Minibinder mutations against an FHA domain-containing protein

The target was an FHA domain-containing protein from Chlorellaceae: MTDSDTPQEPALLTLRLTRGPAAGTELVVQAPAQILGRTRVPRQLQIKDPNVSERHAQIAWDGKTWTVRDLGSSNGTTLNGRALERQGDACPLRNGDVIGFGDETEAAAEVLPAPDESQTVEHYIQAEAARLAEKLRARAEQATNKLRREWATHAKGVFT

Starting binder: SSELLDAFLKGIDYVVKKLAGDADKIEKFLKETLEELKKVDPDNADQQGVIQFLKRSIRFIRKK

All structures and binding effects here were computed, not measured, and may be mistaken.

1. The first round made Ile61→Tyr/Lys64→Ile in the starting binder, the initial reference. Both original residues touched target Val121, and Lys64 hydrogen-bonded to the target backbone at Glu117 and Gln119. With these mutations, the target was predicted to find the binder a far looser partner. No reliable pose emerged, perhaps through crowding or the loss of lysine's hydrogen bonds.

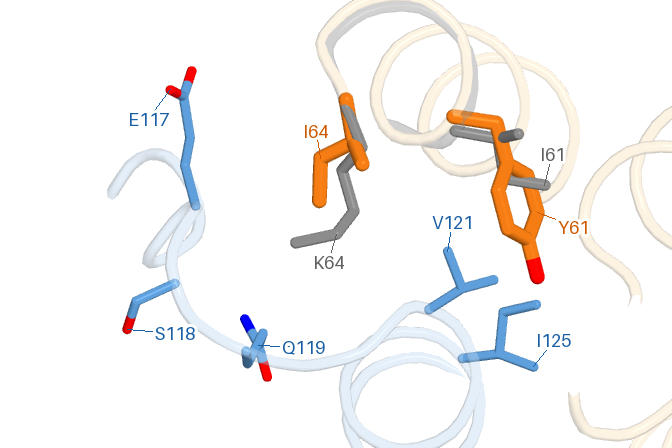
Ile61→Tyr/Lys64→Ile overlaid on the reference pose near target Glu117, Gln119 and Val121, with old side chains gray, new ones orange and target residues blue. Only one of the repeated predictions is pictured each time, with dashes for its possible hydrogen bonds; the discussion ignores those that don't recur across predictions.

2. Phe53→Arg replaced a helix 3 ring lying against target Glu128, Ala129 and Leu132. When binding was modelled, the mutation hurt it severely. The binder could not be placed confidently, suggesting that this largely nonpolar patch accommodated a charge poorly.

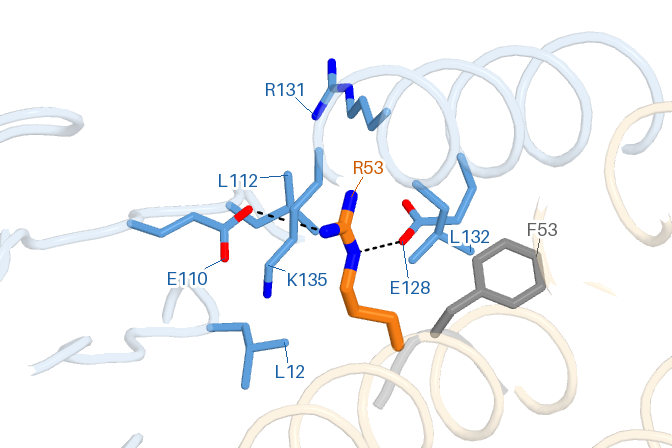
Phe53→Arg near target Glu128, Arg131 and Leu132.

3. Leu5→Trp/Asp46→Trp changed helices 1 and 3. Leu5 had touched target Ala133, Leu136 and Arg137, while Asp46 met target Leu136 and salt-bridged to Arg139. The resulting complex was predicted to be looser than the reference complex. Its geometry was uncertain, and either added bulk or the missing acid could have been responsible.

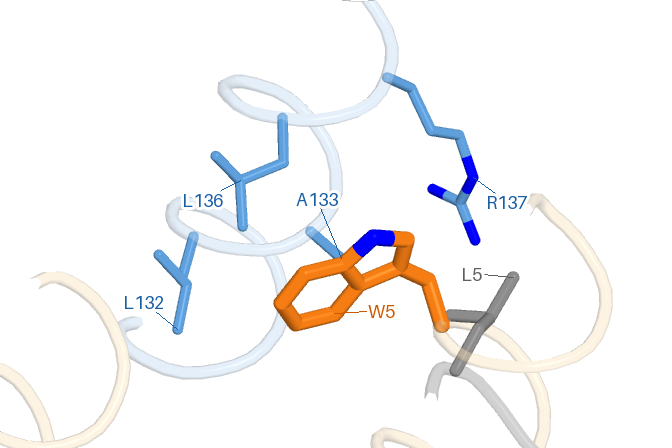
Leu5→Trp near target Ala133, Leu136 and Arg137.

4. Phe60→Leu altered a helix 3 residue nestled among target Pro115, Glu117, Gln119, Val121 and Tyr124. Its computed effect was to reduce binding sharply. No dependable pose remained; leucine probably could not cover the surface that the broad ring had.

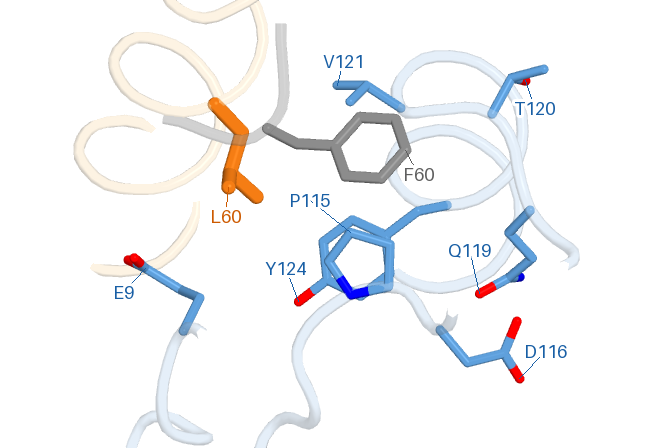
Phe60→Leu near target Pro115, Val121 and Tyr124.

5. Gly49→Glu added an acid where helix 3 grazed target Leu132. The target was expected to find this binder an essentially unchanged partner. Glu49 touched target Leu132 and Leu136 and formed salt bridges with Lys135 and Arg139. However, the pose shifted and binder helix 1 traded some contacts for others, possibly offsetting any gain.

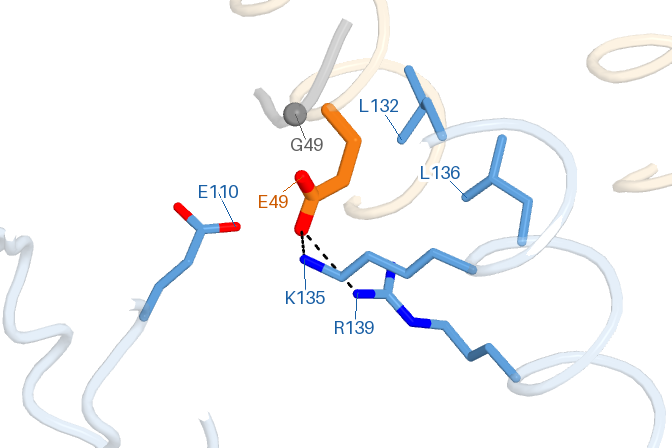
Gly49→Glu near target Leu132, Lys135 and Arg139.

6. Ser57→Ala removed a hydroxyl from a helix 3 residue that brushed target Tyr124 and Ile125. It neither helped nor hurt predicted binding appreciably. Alanine kept the same faint contacts, so the hydroxyl seemed dispensable.

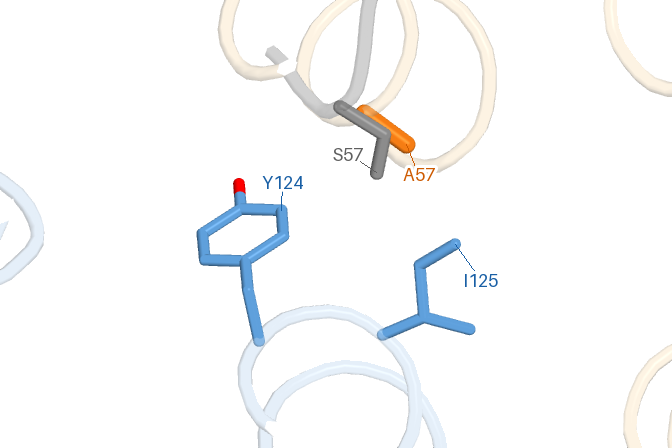
Ser57→Ala beside target Tyr124 and Ile125.

7. Gln52→Val shortened a helix 3 side chain resting on target Val28. The modelled complex was about as tight as the reference complex. Valine scarcely reached Val28, and binder Phe60 lost touch with target Glu117, suggesting that neither contact was critical.

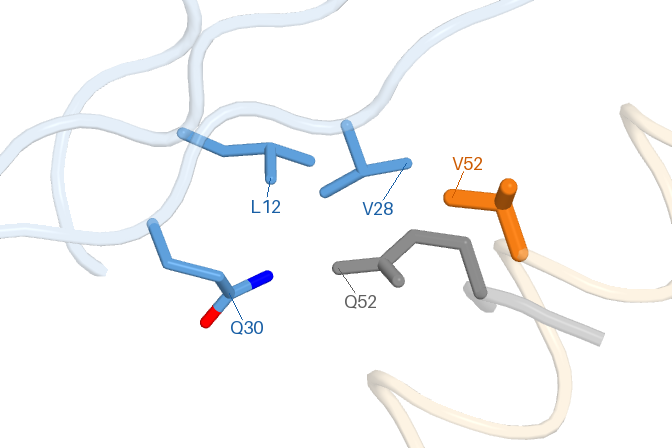
Gln52→Val near target Leu12, Val28 and Gln30.

8. Arg59→Lys/Lys63→Pro changed the end of helix 3, where Arg59 skimmed target Glu9 and Lys63 salt-bridged to it. The pair's predicted effect was to reduce binding. The pose was unresolved. Proline removes the charge and can disrupt a helix, but this round did not separate the mutations.

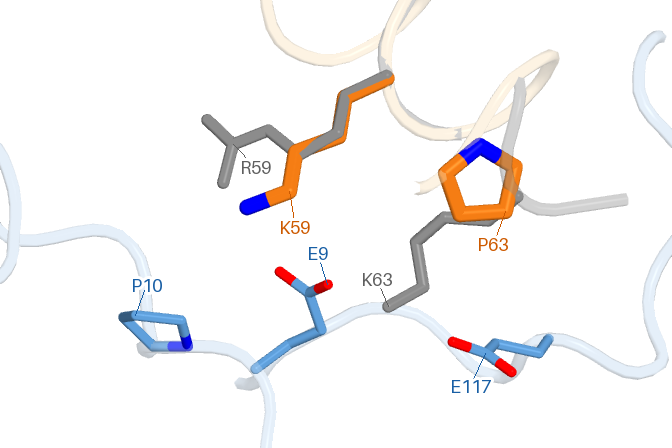
Arg59→Lys/Lys63→Pro overlaid on the reference pose near target Glu9, Pro10 and Glu117.

9. Phe8→Lys/Lys55→Glu replaced a helix 1 ring touching target Ala129 and Leu132, and a helix 3 lysine without lasting target contact. The target was predicted to find this variant a tighter partner, and it became the reference. Neither new residue engaged the target steadily. Binder Leu9 settled onto target Ala129, Leu132 and Ala133, while binder Leu5 and Ile12 lost contacts. Repacking of helix 1 may have helped, though neither mutation could be credited alone.

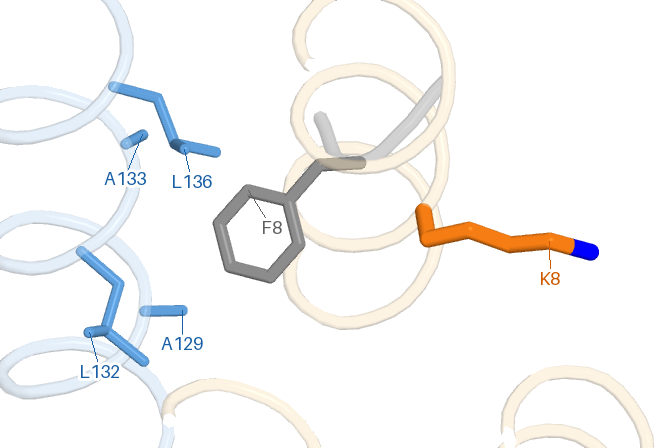
Phe8→Lys near target Ala129 and Leu132.

10. Asp46→Asn/Ser57→Trp altered helix 3. Asp46 had touched target Leu136 and paired with Arg139, close to the like-charged Glu26; binder Ser57 had rested on target Ile125. Binding was computed for the pair, which hurt it badly. No convincing pose was found, perhaps because asparagine could not form the salt bridge or tryptophan lacked room.

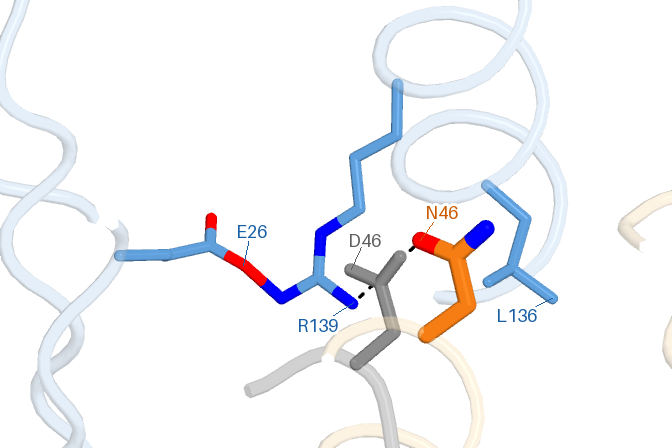
Asp46→Asn near target Glu26, Leu136 and Arg139.

11. Arg59→Gln neutralized a residue that, in this reference, salt-bridged to target Glu9. The complex was predicted to be far looser. Glutamine made no lasting contact, and binder Arg56 left target Tyr124, although binder Lys64 gained contact with target Val121. Losing the charge pair was the likely cost.

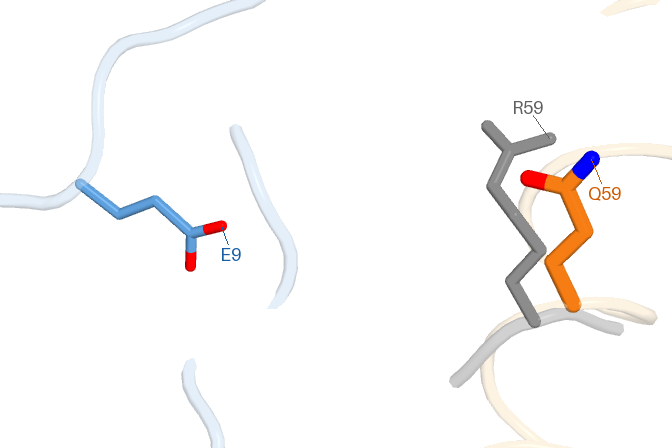
Arg59→Gln beside target Glu9.

12. Ile26→Phe enlarged a helix 2 residue that only just reached target Ile125. The modelled result was a steep reduction in binding. No trustworthy pose was available to explain it, though the ring may have disturbed packing between the binder's helices.

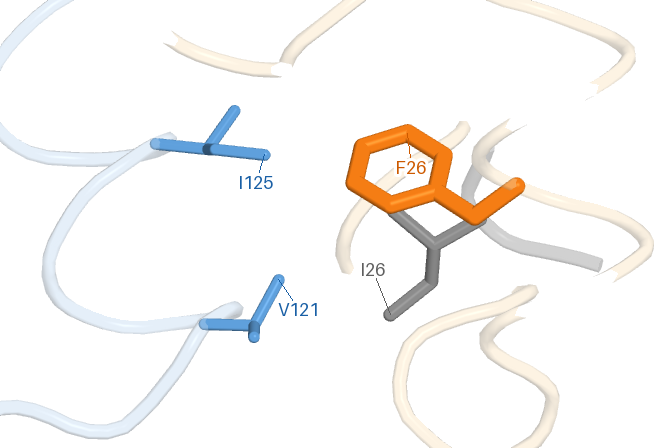
Ile26→Phe near target Val121 and Ile125.

13. Val16→Ala/Ala45→Pro changed a helix 1 contact with target Glu122, Ile125 and Gln126, and a helix 3 contact with target Glu26. The target was expected to hold this variant about as tightly as the reference. Ala16 retained only target Ile125, and Pro45 still met Glu26. Proline was plausibly tolerated because it sat at the start of its helix.

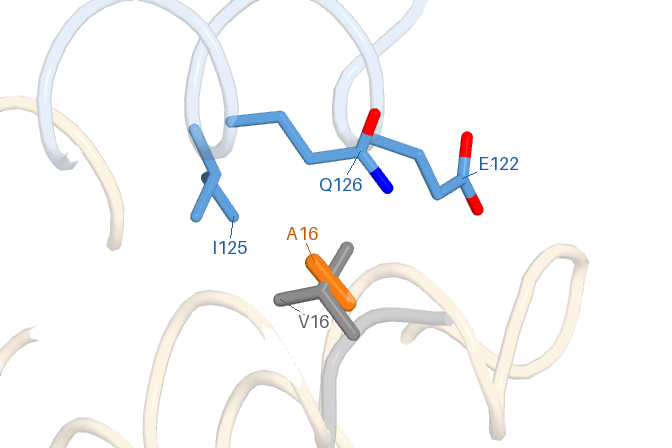
Val16→Ala near target Glu122, Ile125 and Gln126.

14. Ala20→Lys/Ile61→Trp replaced a loop residue grazing target Glu122 and the helix 3 isoleucine against target Val121. In the prediction, the pair greatly hurt binding. The binder's placement became uncertain. As in round 1, a large ring at position 61 was a possible cause, but was not tested alone.

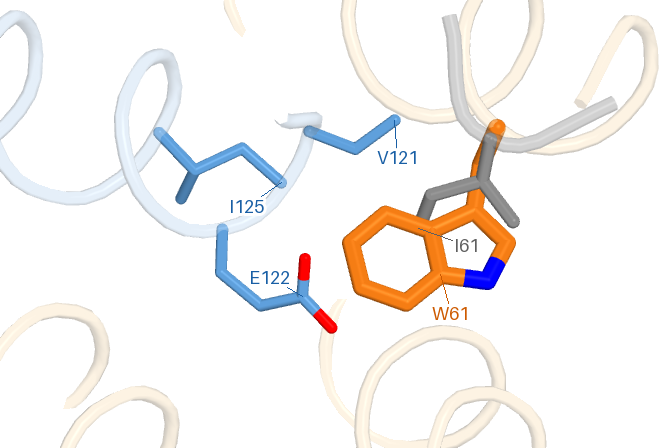
Ile61→Trp near target Val121, Glu122 and Ile125.

15. Arg59→Lys kept the positive charge at the salt bridge to target Glu9. The computed complex was looser than the reference complex. Lysine hardly touched Glu9, implying that arginine's reach or forked hydrogen-bonding group mattered beyond charge.

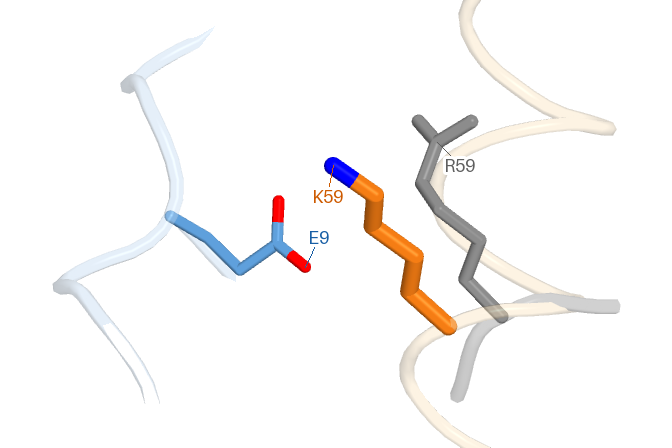
Arg59→Lys beside target Glu9.

16. Ser57→Tyr/Arg59→His changed the serine against target Ile125 and the arginine paired with target Glu9. Their predicted effect was to reduce binding drastically. No clear pose emerged; crowding at position 57, loss of the salt bridge, or both could have contributed.

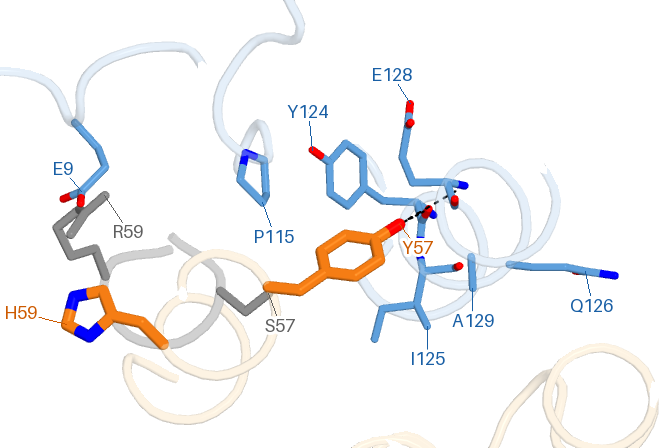
Ser57→Tyr/Arg59→His near target Glu9, Tyr124 and Ile125.

17. Gly49→Ser put a small polar side chain where glycine had brushed target Leu132. The target was predicted to find this binder a much tighter partner, and it became the reference. Serine lightly touched target Thr14, Val28 and Leu132, and binder Asp43 gained a salt bridge to target Arg40. Such light contacts hardly explained so large a gain. Serine may have steadied helix 3 while avoiding the shift seen with glutamate.

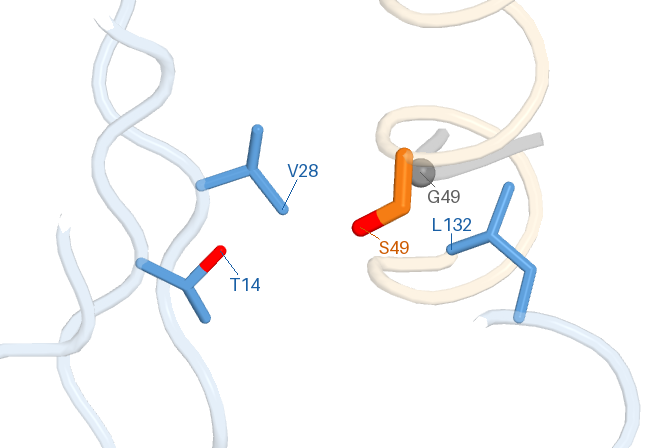
Gly49→Ser near target Thr14, Val28 and Leu132.

18. Arg59→His, now alone, replaced the arginine lying against and salt-bridged to target Glu9. When binding was modelled, the mutation hurt it greatly. Histidine, shorter and mostly neutral, scarcely reached Glu9, and binder Arg56 lost its hydrogen bond to the backbone of target Pro113. Arg59 probably both held Glu9 and helped position Arg56.

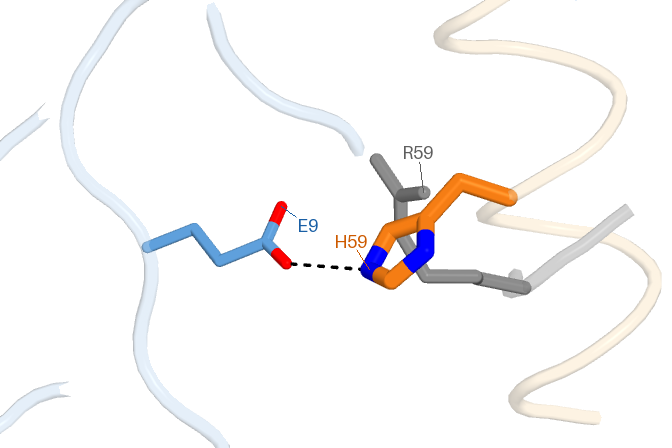
Arg59→His beside target Glu9.

The best design came from round 17 and carried Phe8→Lys/Gly49→Ser/Lys55→Glu. Its interface was modelled confidently, and it was predicted to bind far better than the starting binder.

Final binder: SSELLDAKLKGIDYVVKKLAGDADKIEKFLKETLEELKKVDPDNADQQSVIQFLERSIRFIRKK

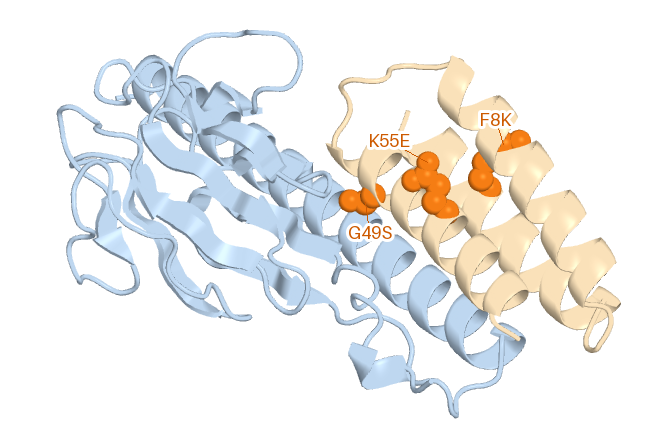
The final complex, with the target pale blue, the binder pale orange and side chains differing from the start as orange spheres.

Overall, the predictions favored an interface carried by binder helix 3. They preferred aromatic Phe53 against target Ile125, Ala129 and Leu132, aromatic Phe60 among target Pro115, Val121 and Tyr124, and specifically arginine at position 59 for target Glu9. Small side chains suited binder positions 49 (serine) and 57 (serine or alanine). Lys8 with Glu55 was favored as a pair, with binder Leu5 and Leu9 supplying nonpolar contacts.

Polar contacts completed the model, though none of these residues was mutated alone: binder Arg56 and Lys64 hydrogen-bonded to the target backbone, and binder Asp43 and Asp46 paired with target Arg40 and Arg139, respectively. The predictions argued against replacing binder Phe53, Arg59 or Phe60, and against phenylalanine at position 26. Less certainly, since the evidence came from paired mutations, they disfavored large rings at binder positions 5, 46, 57 and 61, proline at 63 and isoleucine at 64.